Side-chain swaps in a minibinder against ribosomal protein uS15

The target was small ribosomal subunit protein uS15.

Target sequence: MSLHQERKSELVSKFRTHESDTGSPEVQVALLSERITMLTEHFKTHKKDHHSRRGLLKLVGQRRRLLDYLKSKDVARYKKLIDGLGIRK

Starting binder: MSAAEELREIARRAKELFDEGDGLEIAHLLADYGEDLLEEEEEEELDEETEETNEKVIDAVVRSIRVEVENGDASGYEDVLEELDEIIEAQ

A model of the two together, with the target as the first chain:
């Protein structure tokens, strides 16, 4: 499941930490979260797609590792990212 | 630690996180466990009963991720925790 270019550009713009940012933890987590959302919608109608299921778990693991890294490096950036994504605690 | 004991511990930790209201960490905990199960399946020949149990657990893991994505009420996680308990009791 891939992102529309329009949506990807929107997420990069919203979460970039500076104008030329293309790969910060913030941008990467935002893109991963959107892919995760798209895959969960996919599973509502494709419950037996085991290949996509493995992919979903890997995306969530990647997001967890980036969030853990950011939290250990800079708690303020972590909290701002979580708030911007609308992730509840 | 046996597979049954590991699942019980994962369920216990998930319930603690649920009581704290930390849905993101529930999804992360369960997804990590699901990856371990998939890796085990790739590395070992598992009997049919074990594969069937793992399939049910991974289905619950996917559901927990959906609950996190939807940012719904806590009742969605209650269903996931009940499913894990049912899987544990069936063993």

All structures and binding effects described here were computed, not measured.

Round 1 tried E35D+D59F+D73M on the starting binder. Glu35 had rested against target Leu57, Asp59 had formed a salt bridge with target Arg53, and Asp73 had grazed target Arg88. The variant was predicted to bind far less tightly than the start, which remained the current lead. It could not be placed reliably on the target, so no contacts explained the drop.

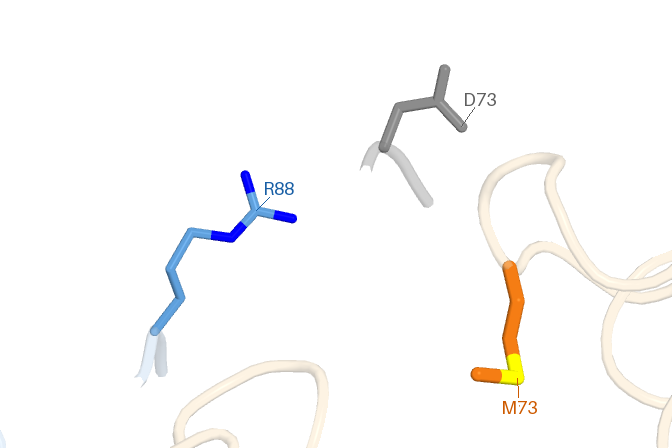
D73M near target Arg88, overlaid on the earlier pose, with the old side chain gray, the new one orange and the target blue. Dashes in these pictures mark polar contacts in a single prediction; the text counts only contacts that most of the models share.

Round 2 made E68R in helix 3, where binder Glu68 had a salt bridge to target Arg63. The predicted binding outlook was negative. Arg68 only brushed target Ile87, Arg88 and Lys89, and its positive charge probably suited this basic patch poorly.

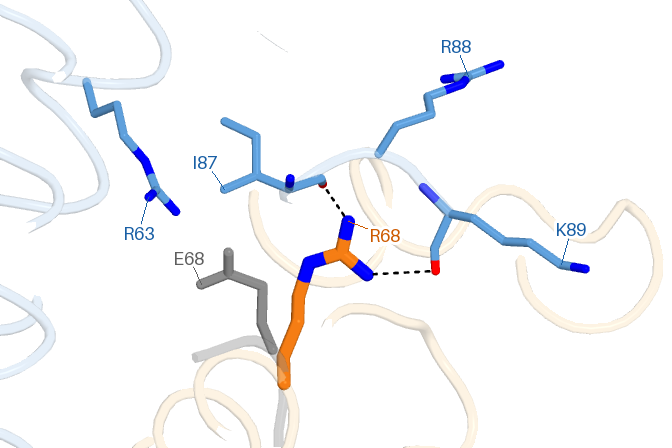
E68R with target Arg63, Ile87, Arg88 and Lys89.

Round 3 tested R66T, replacing an arginine that lay against target Thr40. With the current lead as the baseline, computed affinity stayed about level, and the swap was not kept. Thr66 skimmed target Thr40 and Lys44, while binder Asp73 settled against target Arg88, perhaps compensating.

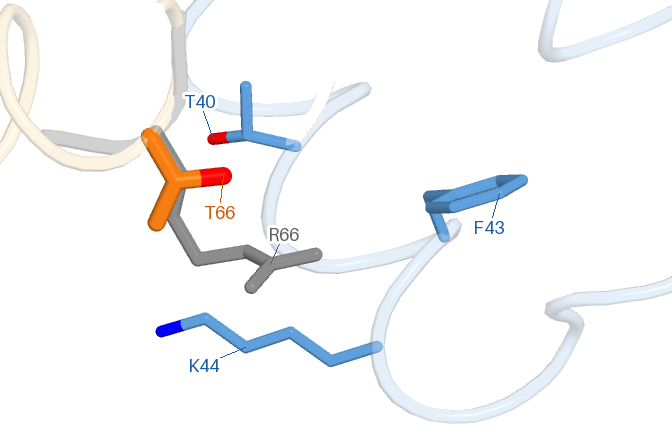
R66T with target Thr40, Phe43 and Lys44.

Round 4 made E55D, shortening an acid paired with target Arg53. Relative to the current lead, it was expected to bind about the same and was set aside. Asp55 retained the salt bridge, suggesting that either length could reach.

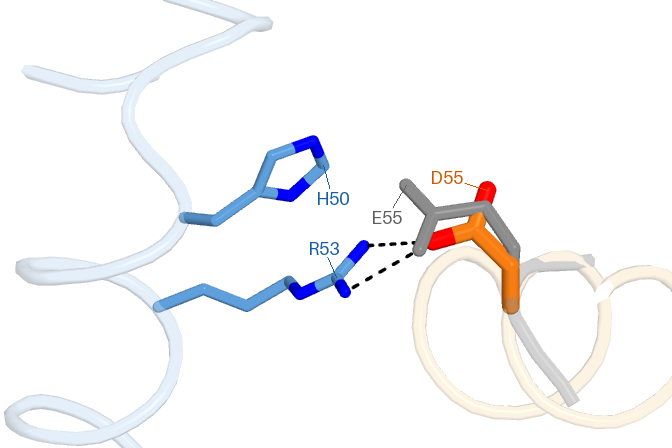
E55D with target His50 and Arg53.

Round 5 combined A27W+E55Q. Binder Ala27 had lightly touched target Val60, and Glu55 had paired with target Arg53. Predicted binding deteriorated sharply versus the current lead. No dependable model of the complex emerged. Crowding by tryptophan and loss of the charge were both possible causes.

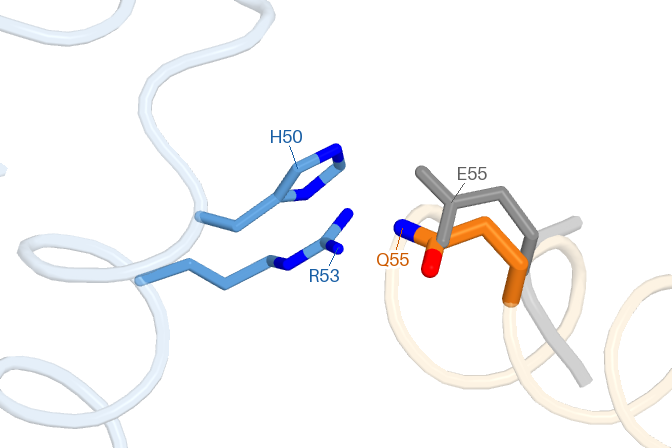
E55Q with target His50 and Arg53.

Round 6 tried E35T in helix 2, where binder Glu35 leaned on target Leu57. The modelled complex was about as tight as that of the current lead, which stayed in place. Thr35 scarcely reached that leucine, and binder Asp32 lost its salt bridge to target Arg64, so neither contact appeared decisive.

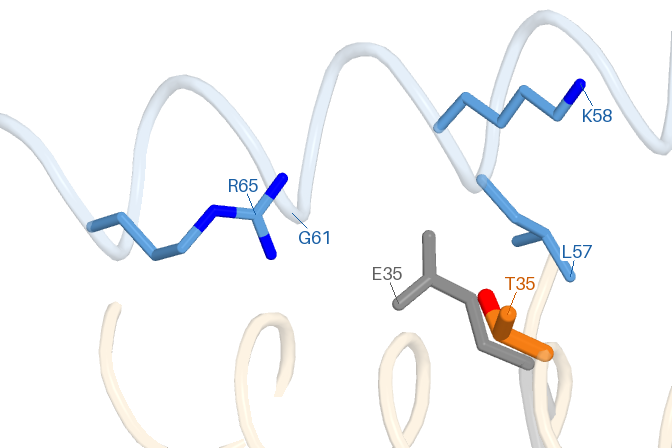
E35T with target Leu57, Lys58, Gly61 and Arg65.

Round 7 combined I58L+V67I. Binder Ile58 had packed against target Arg53, while Val67 had no lasting target contact. The predicted binding outlook was positive, and the variant became the current lead. Leu58 still met Arg53, Ile67 stayed off the interface, and binder Asp73 gained packing against target Arg88. Leucine may have fitted the nonpolar stem of Arg53 better, but neither swap was tested alone.

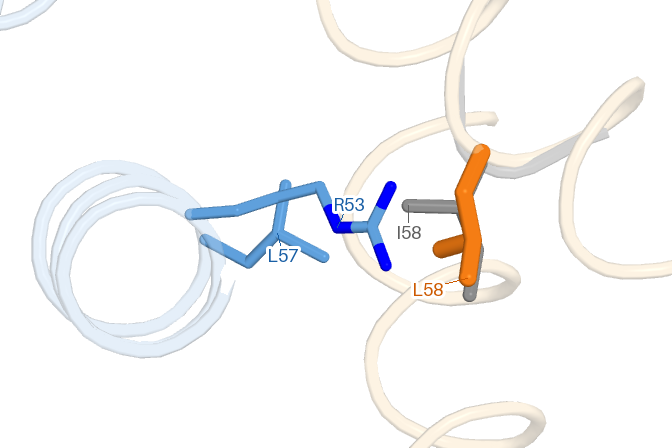
I58L with target Arg53 and Leu57.

Round 8 tested E68R+G72F. Binder Glu68 had paired with target Arg63, and Gly72, in a loop, had shared a backbone-to-backbone hydrogen bond with target Arg88. Against the current lead as baseline, computed affinity fell steeply. Arg68 found no stable partner, and Phe72 only grazed target Gly86. Binder Asp59 and Asp73 also lost their contacts with target Arg53 and Arg88, respectively. Replacing the flexible glycine may have compounded an already unfavorable charge reversal.

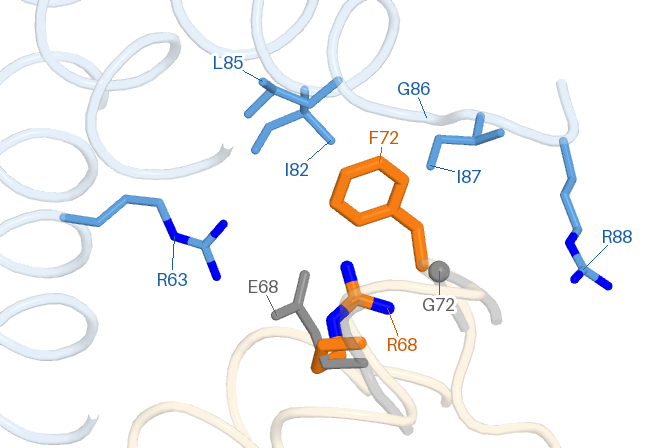
E68R+G72F with target Arg63, Gly86, Ile87, Arg88 and their neighbors.

Round 9 made H28M+L58I+V69K, at residues that had rested against target Arg64, Arg53 and Thr37, respectively. Relative to the current lead, it was predicted to bind far worse. Met28 and Ile58 kept their partners, with Met28 adding a hydrogen bond involving the backbone. Lys69 met target Ile36 and hydrogen-bonded to Thr37, but sat near target Arg63. Packing of binder Arg66 on target Lys44 and of binder Asp73 on target Arg88 disappeared. Repulsion between Lys69 and Arg63 plausibly contributed, though it was not isolated.

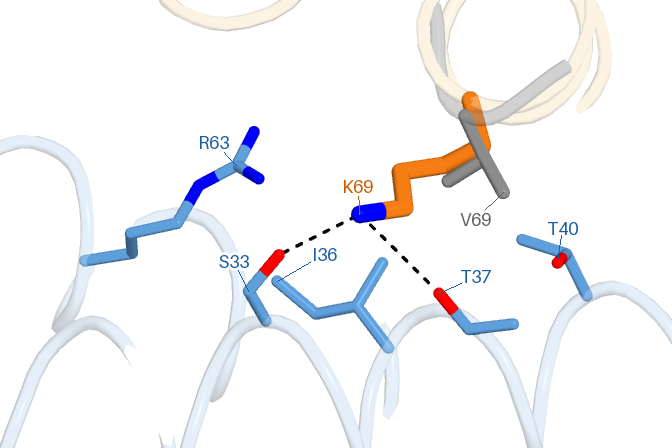
V69K with target Ile36, Thr37, Thr40 and Arg63.

Round 10 tried E55Q+V69L. Binder Glu55 had bridged to target Arg53, and Val69 had sat against target Thr37. Modelled binding deteriorated versus the current lead. Gln55 made a hydrogen bond in place of the salt bridge, and Leu69 reached target Ile36 as well as Thr37. The lost charge, the added bulk or both could have been responsible.

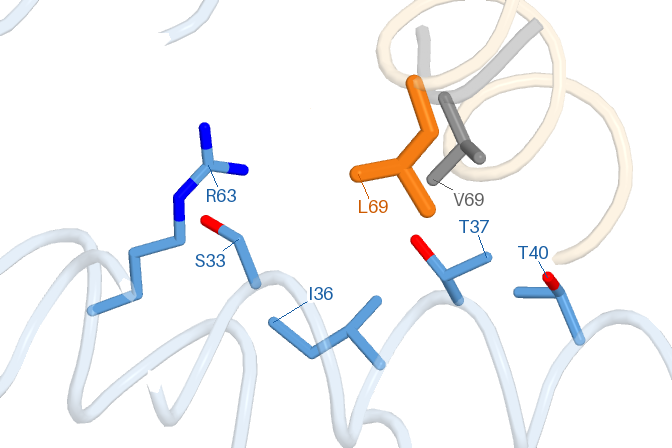
V69L with target Ile36, Thr37, Thr40 and Arg63.

Round 11 tested E68Q, neutralizing the binder acid paired with target Arg63. The complex was predicted to be tighter than that of the current lead, and the swap was carried forward. Gln68 hydrogen-bonded to the same arginine. A neutral amide may have cost less to remove from water than an acid, while avoiding the repulsion suspected with E68R.

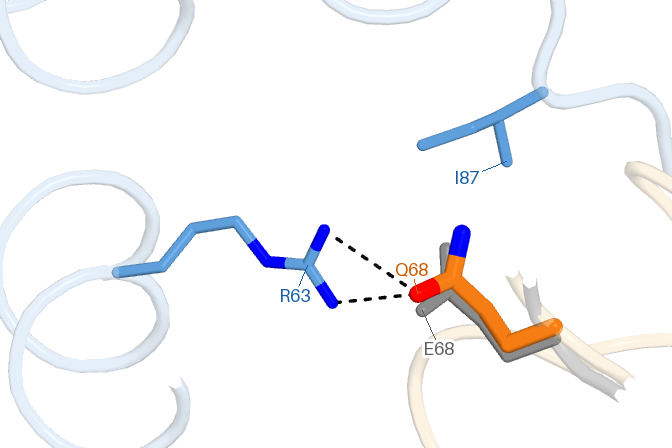
E68Q with target Arg63 and Ile87.

Round 12 combined E25R+L58S. Binder Glu25 had sat near the like charge of target Asp68, and Leu58 had lain along target Arg53. The computed binding outlook was negative against the current lead. Arg25 made no persistent contact, while Ser58 still touched Arg53. Any relief of repulsion may have been outweighed by the loss of leucine's nonpolar surface.

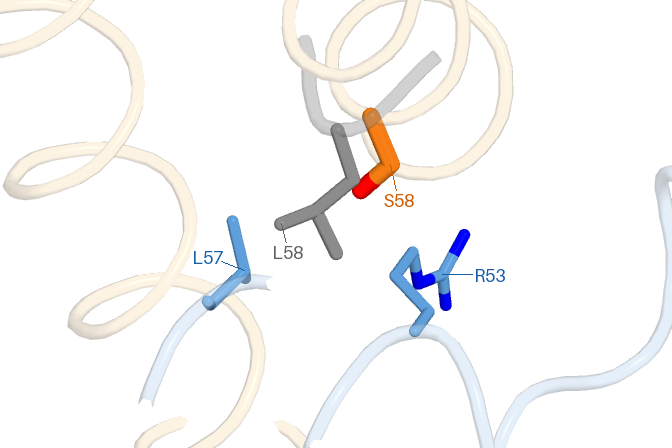
L58S with target Arg53 and Leu57.

Round 13 made A31G+V69A+D73P. Binder Ala31 had contacted target Val60, Val69 had contacted target Thr37, and Asp73 had both packed and formed a salt bridge with target Arg88. With the current lead as the baseline, predicted affinity rose, and all three swaps were kept. The new residues made only glancing contacts: Gly31 with target Leu57, Ala69 with target Thr37 and Thr40, and Pro73 with Arg88. Binder Gly72 lost its backbone-to-backbone bond with Arg88, but binder Asn71 gained hydrogen bonds to the target backbone at Gly86 and Arg88. Together, the swaps may have let the loop seat better.

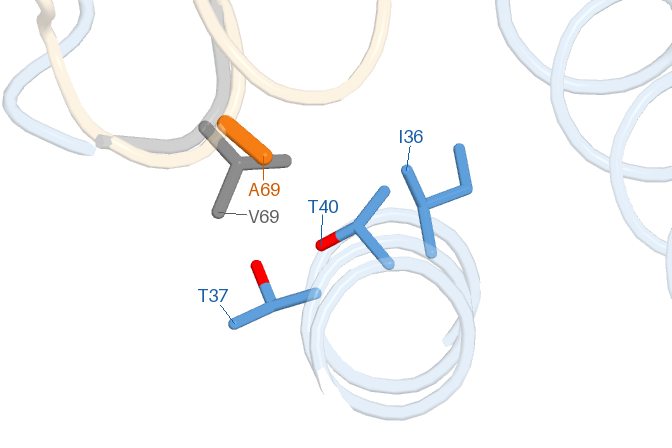
V69A with target Ile36, Thr37 and Thr40.

Round 14 returned to E55D, with binder Glu55 still bridged to target Arg53. Relative to the current lead, it was expected to bind about equally and was not adopted. The salt bridge survived, again suggesting that length mattered little, and binder Glu42 came to rest on target Arg54 without evident benefit.

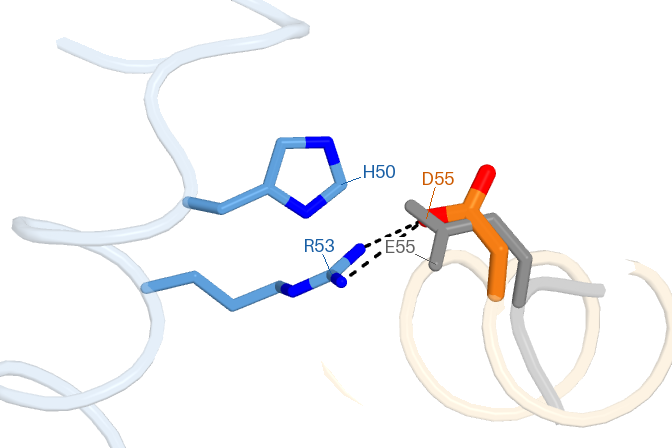
E55D beside target His50 and Arg53.

Round 15 tried I10N in helix 1, where binder Ile10 had no regular contact with the target. Predicted binding held steady versus the current lead, which was retained. Asn10 also stayed clear of the target, probably explaining the lack of effect.

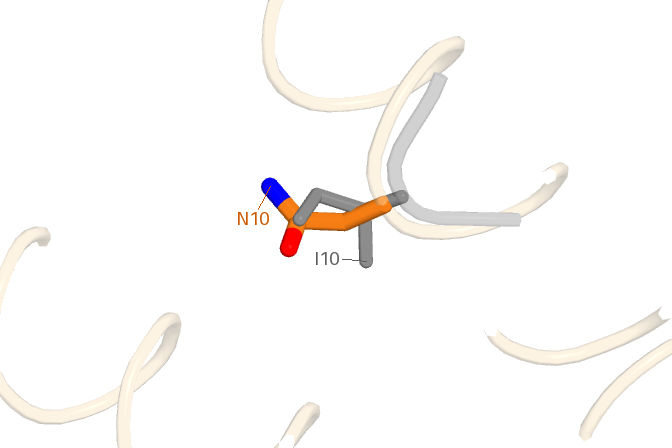
I10N, with no target residue near enough to show.

Round 16 tested V62I, enlarging a residue nestled against target Arg53 and Leu56. The modelled complex was about as tight as that of the current lead, and the swap was left out. Ile62 kept both partners, so the site seemed to accept an extra carbon without rewarding it.

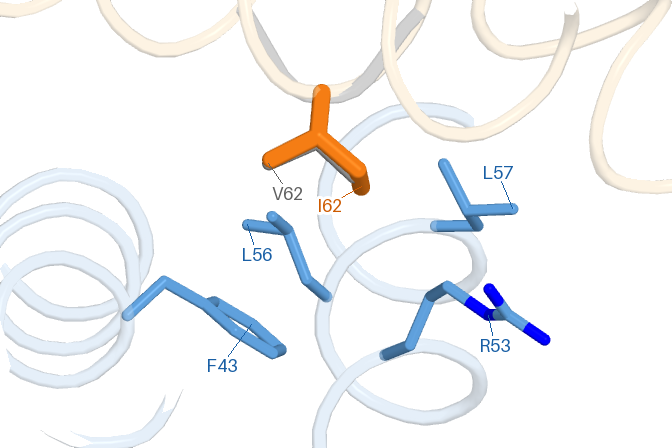
V62I with target Phe43, Arg53, Leu56 and Leu57.

Round 17 combined I26L+E35Q+V62I. Binder Ile26 had no consistent target contact, Glu35 had met target Leu57, and Val62 had met target Arg53 and Leu56. The predicted binding outlook was neutral, leaving the current lead unchanged. Leu26 remained off the interface, Gln35 skimmed target Leu57 and Lys58, and Ile62 added target Phe43. Binder Glu25 gained a salt bridge to target Arg64. These gains and losses may have been minor or may have cancelled.

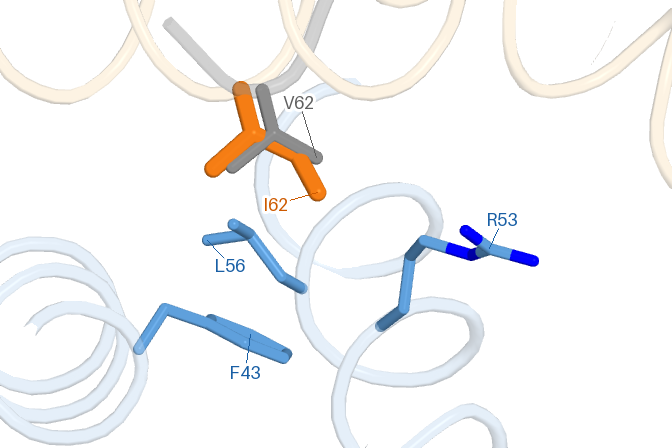
V62I with target Phe43, Arg53 and Leu56.

The best design overall came from round 13 and carried A31G+I58L+V67I+E68Q+V69A+D73P. It was predicted to bind far better than the start, with a confidently modelled interface.

Final binder: MSAAEELREIARRAKELFDEGDGLEIAHLLGDYGEDLLEEEEEEELDEETEETNEKVLDAVVRSIRIQAENGPASGYEDVLEELDEIIEAQ

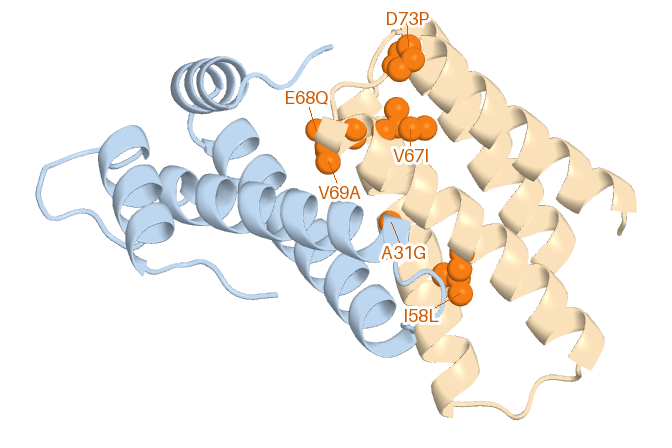
The final complex, with the target pale blue, the binder pale orange and the changed side chains as orange spheres.

The predictions favored a binder that met this basic target with acids around a nonpolar center. Binder Glu55 and Asp59 paired with target Arg53, Asp32 with target Arg64, Glu70 with target Lys44, and Asp22 with target Lys89. Either acid served at position 55. Aliphatic side chains at binder positions 38, 58, 62 and 65 covered target Arg53, Arg54, Leu56, Leu57 and Val60, with leucine at 58 in the best design and valine or isoleucine acceptable at 62. Binder Leu24 packed against target Ile87, and His28 against target Arg64.

The clearest single preference was for neutral, hydrogen-bonding glutamine at binder position 68, facing target Arg63. Small residues at binder positions 31 and 69 with proline at 73 were favored as a set, with Asn71 and Gly72 holding the target's terminal loop. Binder positions 10, 35 and 66 tolerated the single swaps tried. The predictions argued against arginine at 68. More tentatively, because these appeared only in combinations, they also argued against lysine or leucine at 69, bulky aromatics at 27 or 72, serine at 58, and removing the acids at 55 or 59.